Designing a small binder for a bacterial DUF1963 protein

How can a small protein grip a surface that offers both exposed backbone and oily side chains? Backbone needs hydrogen-bond partners at the proper angles, while hydrocarbon needs close-fitting cover from water. This site on a DUF1963 domain-containing protein from Bacillaceae presents both problems. Nothing here was measured in a binding experiment: all structures and outcomes are a model's predictions.

Target sequence: MDYQPVTSGDYRFEKIFSEDIDWEEIVDEENNTELGELYDDLCKDQGHKIGGYPFFTQTDPREWEEKYQQHDILLLQIDTDDSLNIMWGDSGVANFFIKKEDLLNLDFSNVIYNWDCY

Starting binder: QRFVFRLYPFGGLPGKNNESEILKLMIKVRKPIYEKIKKEIKNGSEETKETLEALVKAMEALDELLEEYEEEEKKAKQ

Here is the predicted structure of the unmutated complex.
């Protein structure tokens, strides 16, 4: 089973990594690729996922939106997908979250979701 | 079919890195998600309807994955 490292869109990302990391450093001069872009590609943050860490097209609302408080566990991510005729607004993404305690108790009555788009 | 969804351990839960355990949990998540869809359809505008249609299609893909998992479990117990 592969692990997904914390994705750059997760509100906890900057608390996990050193402030000394220059995510805007160019690491592929031919394509003008920034270190952060390479990190995101290696994480495979976009797409359909069960578990792992979320991708957002906007900022992660879990840091400041009260109804999302403590919903730190990603259950399901559903991305825009032309082959399935799935579209979230302007090429966006949807995520379902649960509180850690609720998941440990197998209580799915308080699952919440968020979707966003460009 | 399985490659539609990538499967990862749930973040912050130790010891939950088994594909079958993740899929078993997702079987229980389907009903709460469908109830949210039903509620939003009743309250929806046209834009909400498009969003919920996307969610229904994604849940159908998840249902197919979970049905394949359940069939494989039955065969493994022979």

The 78-residue binder lays a short strand, R6 to Y8, along the target's H48 to I50. A loop follows, and two helices cover neighboring nonpolar surface. Each candidate changes binder residues in the running best, initially the starting design, and is compared with it.

What happens with R6->Y + E19->K? Strand residue R6 hydrogen-bonds to the backbone of target K44 and Q46, and E19, in the first helix, rests against target M1.

Result: The candidate ranks worse, and the model cannot place it reliably. Tyrosine probably cannot reproduce arginine's hydrogen bonds, though the charge reversal at 19 may also matter.

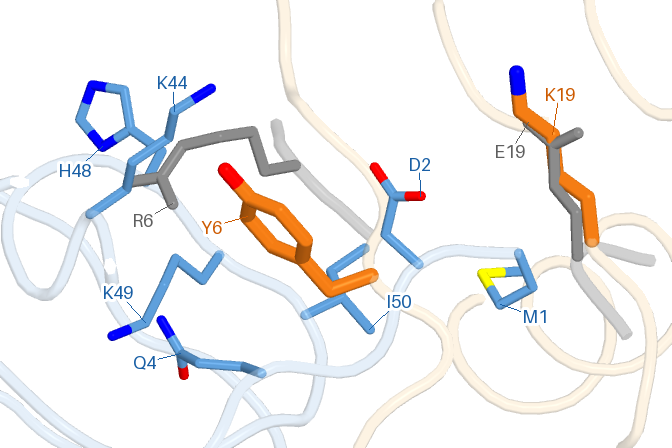
R6->Y + E19->K laid onto the earlier pose near target M1, K44 and H48, with old side chains gray, new ones orange and target residues blue. Throughout, dashed lines are the polar contacts of just the one model drawn; the text follows the consensus of the predictions, so the two can differ.

How does L23->E + E50->R fare? L23, in the first helix, grazes target I50, and E50, in the second, grazes target M87.

Result: It scores below the start, with no dependable pose. Such marginal contacts do not explain the loss.

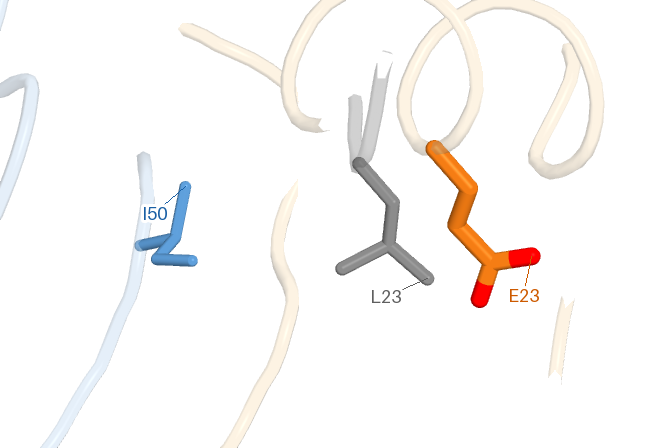
L23->E beside target I50.

What about P9->N + K28->Y? P9, just past the strand, touches target M1 and Y3 and bonds through its backbone to G52. K28, in the first helix, brushes target L106 and F108.

Result: The ranking is about level, so the start stays. N9 adds a backbone hydrogen bond to target D2, as does binder L7, and Y28 meets target F108. Contacts lost by binder R6 and I22 may offset these gains.

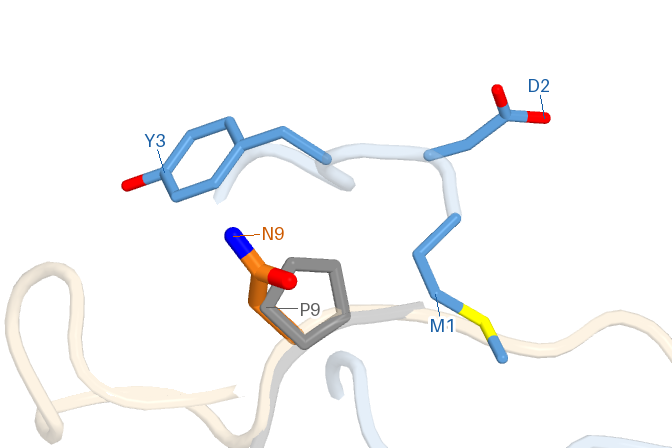
P9->N near target M1, D2 and Y3.

What does E19->Y + L25->W + V29->L do to the first helix? E19 touches target M1, L25 touches target L103, and V29 touches target L75 and F108.

Result: This binder is less likely to bind, by the model, and its position is uncertain. Enlarging all three side chains may crowd the helix's contact face.

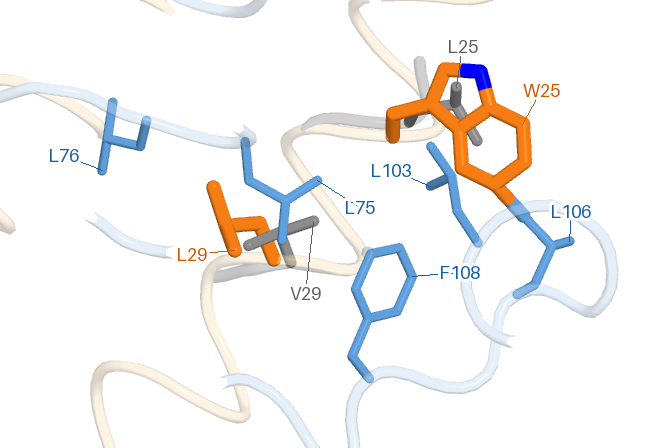
L25->W + V29->L among target L75, L103 and F108.

How does the loop respond to P9->V + L13->W? P9 lies against target M1 and Y3, and L13 against target K100, L103 and L104.

Result: The pair is predicted to destabilize the complex, and no trustworthy pose emerges. Tryptophan may be too bulky here, although valine's part cannot be separated.

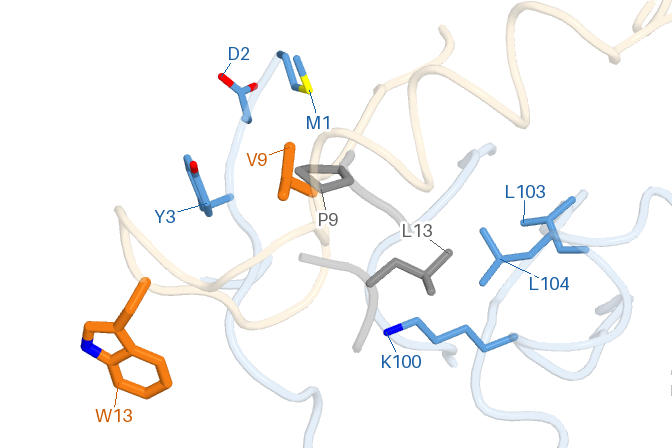
P9->V + L13->W near target M1, Y3, K100 and L103.

Next, what of V4->N + L7->F + L13->K? V4, before the strand, skims target H48. L7, within it, leans on target I50, and L13 meets target K100, L103 and L104.

Result: It ranks worse, without a reliable placement. Plausibly the ring fits poorly at 7, or the new lysine is repelled by target K100.

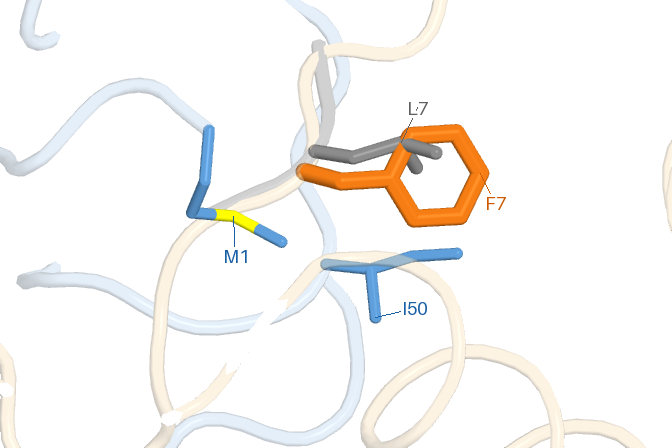
L7->F beside target M1 and I50.

What follows from F10->Y + I33->M? Loop residue F10 nestles among target I50, G51, I73, L74, L75 and L103. I33, in the first helix, touches target F96.

Result: The candidate is a poorer predicted binder with an uncertain pose. Burying tyrosine's hydroxyl in this oily pocket could be costly, though methionine may share the blame.

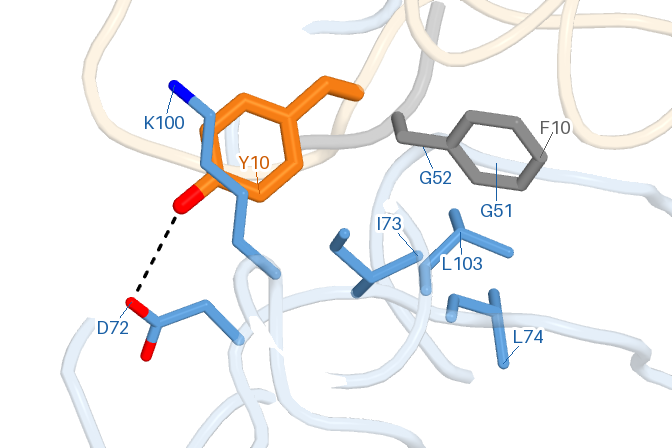
F10->Y among target G51, I73, L74 and L103.

And P9->R + L25->F? P9 contacts target M1 and Y3, while L25 contacts target L103.

Result: This scores below the start, and the model settles on no clear arrangement. Like the earlier tryptophan, an aromatic ring at 25 may be too large, but arginine's effect is unknown.

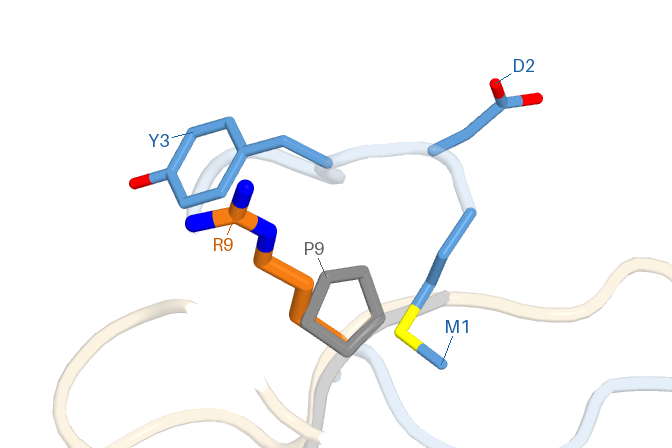
P9->R near target M1, D2 and Y3.

What comes of P32->V + E50->Q? P32 sits inside the first helix against target F108, and E50 only brushes target M87.

Result: The candidate ranks better and becomes the running best. V32 keeps target F108 and adds V111. Q50 has no steady partner, and binder K57 loses its hydrogen bond to target N85. Valine may help by extending the oily contact and restoring a helix hydrogen bond that proline cannot donate. Removing a negative charge near an acidic target could also contribute.

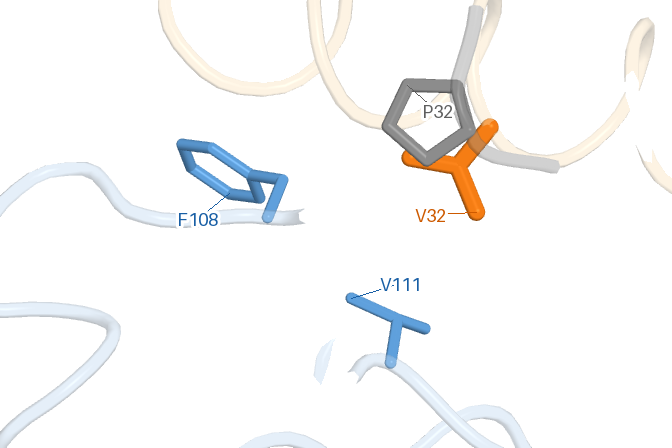
P32->V beside target F108 and V111.

On this new background, how does P9->N + L62->F perform? P9 touches target M1 and bonds to G52, while L62, in the second helix, grazes target I50.

Result: It ranks far worse, with no credible pose. Since N9 appeared earlier in a level candidate, suspicion falls on F62, which may disturb the binder's own packing.

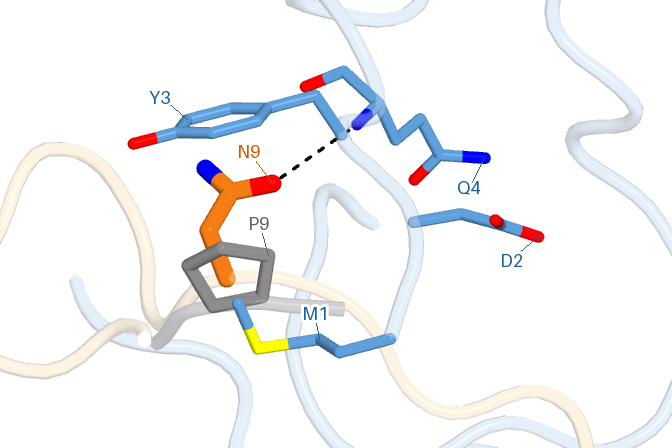
P9->N near target M1, D2, Y3 and Q4.

What is the effect of V4->N + K36->A? V4 now rests on target H48, and K36, in the first helix, on target Y113.

Result: This design is more likely to bind, by the model, and both changes carry forward. A36 still touches target Y113. N4 only skims target H48, but binder F3 gains target H48, I78 and L84, while binder I22 and V29 lose contacts. The benefit may come from F3 settling in, though neither change is tested alone.

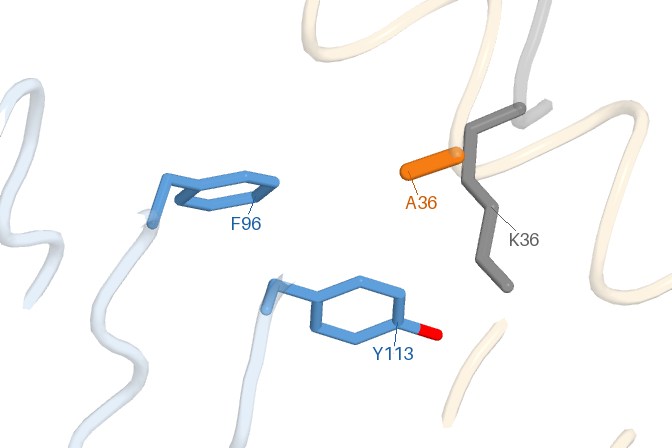
K36->A near target F96 and Y113.

Where does P9->N + I33->L land? P9 still meets target M1 and G52, and I33 now touches target L76.

Result: It scores about the same and is not kept. N9 and binder L7 again bond to the backbone of target D2, and L33 adds target I78 and F96. Binder E40 and K57 lose contacts, so the gains may simply be cancelled.

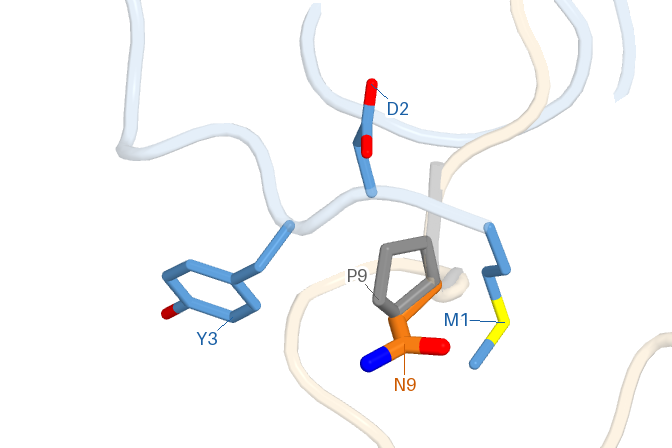
P9->N beside target M1, D2 and Y3.

What happens under L7->Y + F10->W? L7 lies on target I50, and F10 fills the pocket of target I50, G51, I73, L75 and L103.

Result: The changes are predicted to destabilize the complex. Y7 keeps target I50, but W10 retains only I73 and L103, and binder P9 loses its backbone bond to target G52. The larger ring probably cannot seat fully and shifts the loop.

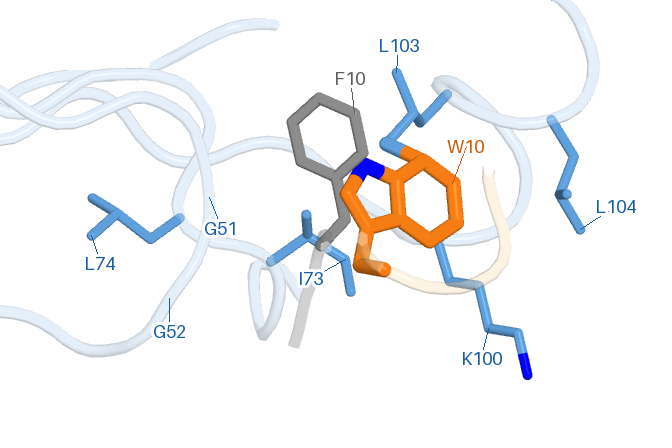
F10->W among target G51, I73 and L103.

How about L7->R + L13->V? L7 touches target I50, and L13 touches target K100.

Result: The candidate scores far below the running best. R7 merely grazes target M1, D2 and I50, while V13 moves to target L103 and L104. Binder T51 also loses its hydrogen bond to target W115. Replacing the oily cover on I50 with a charged group is a likely cost.

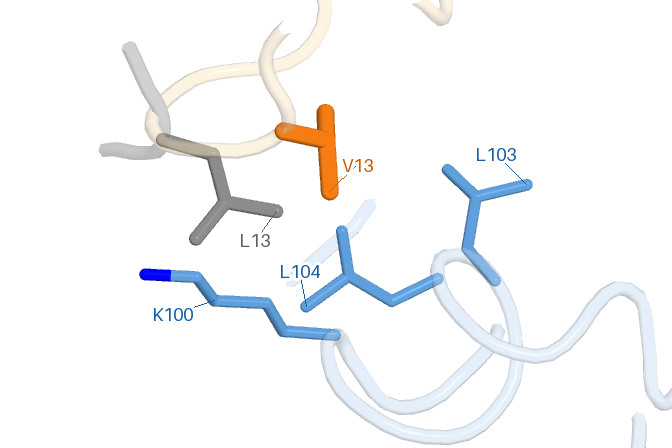
L13->V near target K100, L103 and L104, with the old binder laid onto the new pose.

What would you expect of G15->I + M26->V + A54->V? Loop residue G15 has no steady partner. M26, in the first helix, covers target I50, and A54, in the second, meets target W88.

Result: This is a far poorer predicted binder. I15 finds no partner, and V26 hardly reaches target I50, although V54 adds target I86. Shortening methionine probably loosens the packing, and losing glycine may strain the loop.

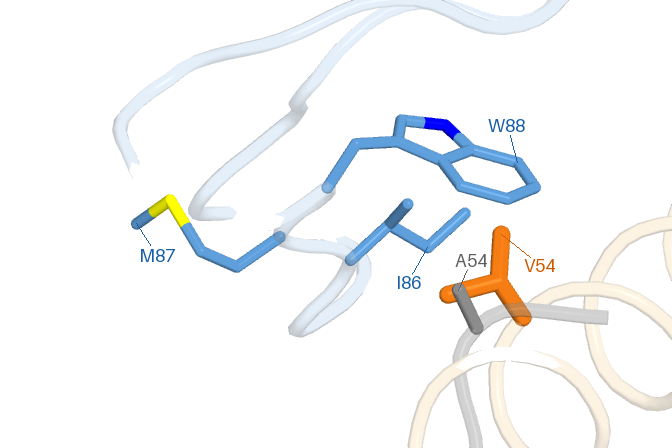
A54->V beside target I86, M87 and W88.

What does F3->K + F10->E do? F3 lies against target H48, I78, L84 and I86, and F10 occupies its pocket by target I73 and L75.

Result: The model makes binding far less likely. K3 has no lasting contact, E10 only brushes target Y3, G52 and Y53, and binder P9 loses its bond to target G52. Charged groups presumably stay in water, abandoning both oily patches.

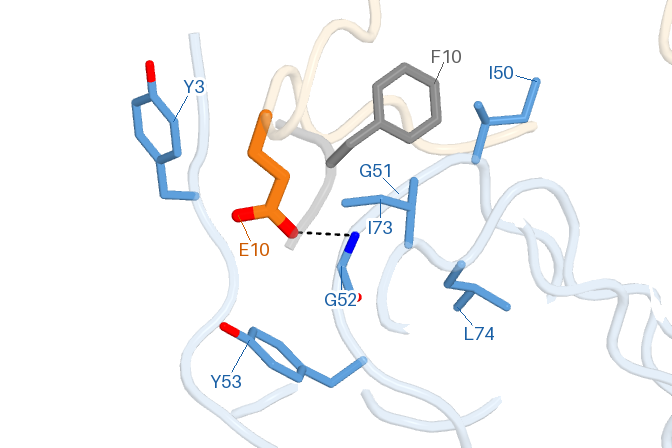
F10->E near target Y3, I50, G52 and I73.

How does Y8->W + G11->P + L13->E compare? Y8 spans target D2 to Q4, K49, G51 and G52, and pairs with the backbone of I50. Loop residue G11 skims target G52, Y53 and I73, and L13 touches target K100.

Result: It ranks worse. W8 keeps most contacts and P11 meets target I73, but E13 leaves target K100. Binder R6 loses its bonds to target K44 and Q46 and sits near K44's like charge, which may explain the decline.

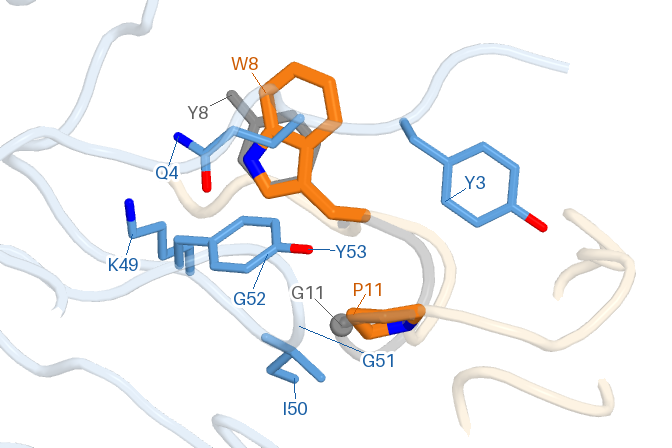
Y8->W + G11->P near target Y3, Q4, K49 and G52.

What about F5->K + Q50->N + A54->K? F5, just before the strand, contacts target H48, K49, I50 and L76. Q50 grazes target G89 and W115, and A54 touches target W88.

Result: It scores far below the running best and cannot be placed with confidence. Both lysines put charge on largely nonpolar surface, a probable cause.

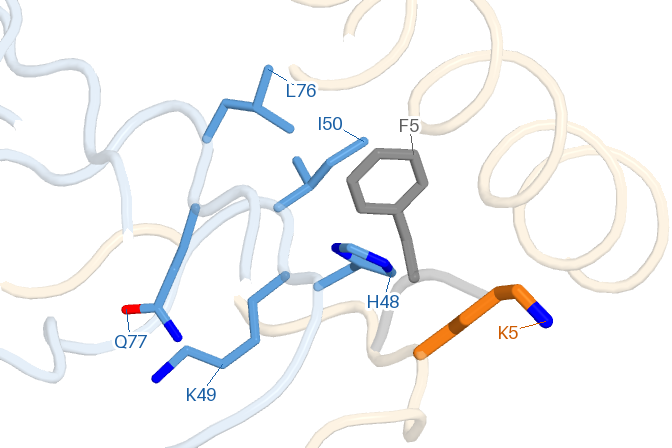
F5->K among target H48, K49, I50 and L76.

And what of F5->I + V29->I + T51->A? F5 contacts target H48 to I50 and L76, and V29 touches target L76. T51, in the second helix, meets target Y113 and hydrogen-bonds to W115.

Result: The candidate ranks far better and becomes the running best. I5 keeps target H48 to I50, while I29 covers target I50, L75 and L76. A51 rests on target W115 without the hydrogen bond, and binder L25 and L55 gain target F108 and Y113, respectively. Trimming two side chains and enlarging another may improve the fit, but the credit cannot be divided.

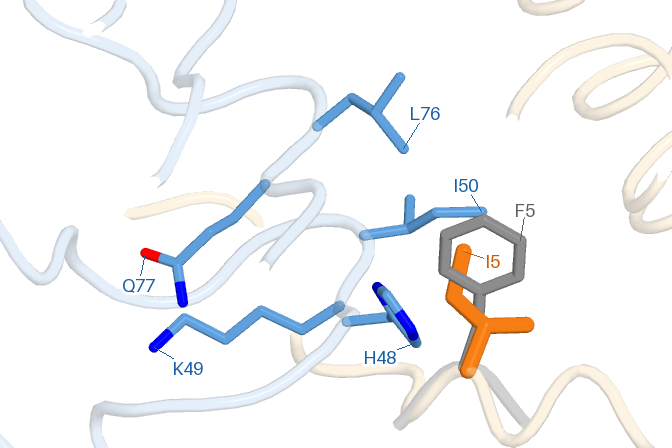
F5->I among target H48, K49, I50 and L76.

This design is the overall best. It carries V4->N + F5->I + V29->I + P32->V + K36->A + E50->Q + T51->A, ranks far better than the start, and has a confidently predicted interface.

Final binder: QRFNIRLYPFGGLPGKNNESEILKLMIKIRKVIYEAIKKEIKNGSEETKQALEALVKAMEALDELLEEYEEEEKKAKQ

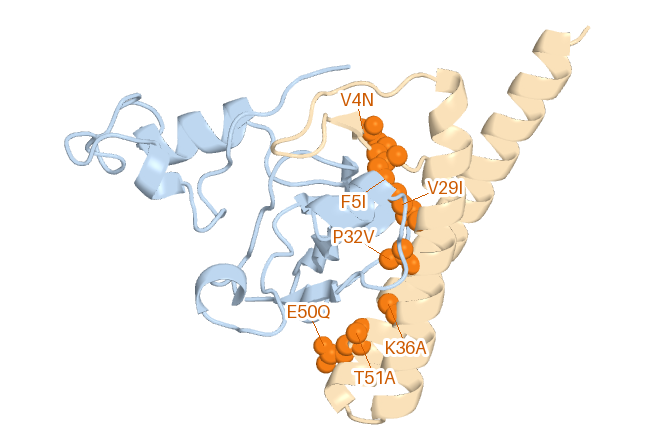
The final complex, with the target pale blue, the binder pale orange and the changed side chains as orange spheres.

So what does this target want? The predictions favor backbone pairing between binder residues 6 to 9 and target H48, I50 and G52, with R6 bonding to the backbone of target K44 and Q46. Around this, they favor fitted nonpolar groups: binder F10 in the pocket by target I73, L75 and L103, binder F3 by target H48 and L84, and binder I5, L7, M26 and I29 around target I50. Along the helices, they favor binder V32 against target F108 and V111, and alanines at 36, 51 and 54 against target Y113, W115 and W88.

The predictions disfavor designs with charge at binder positions 3, 5, 7, 10, 13 or 54, or larger rings at 7, 10, 13, 25 or 62. Extra backbone bonds to target D2 bring no evident net gain. Because every candidate combines changes, these preferences for individual positions remain inferences.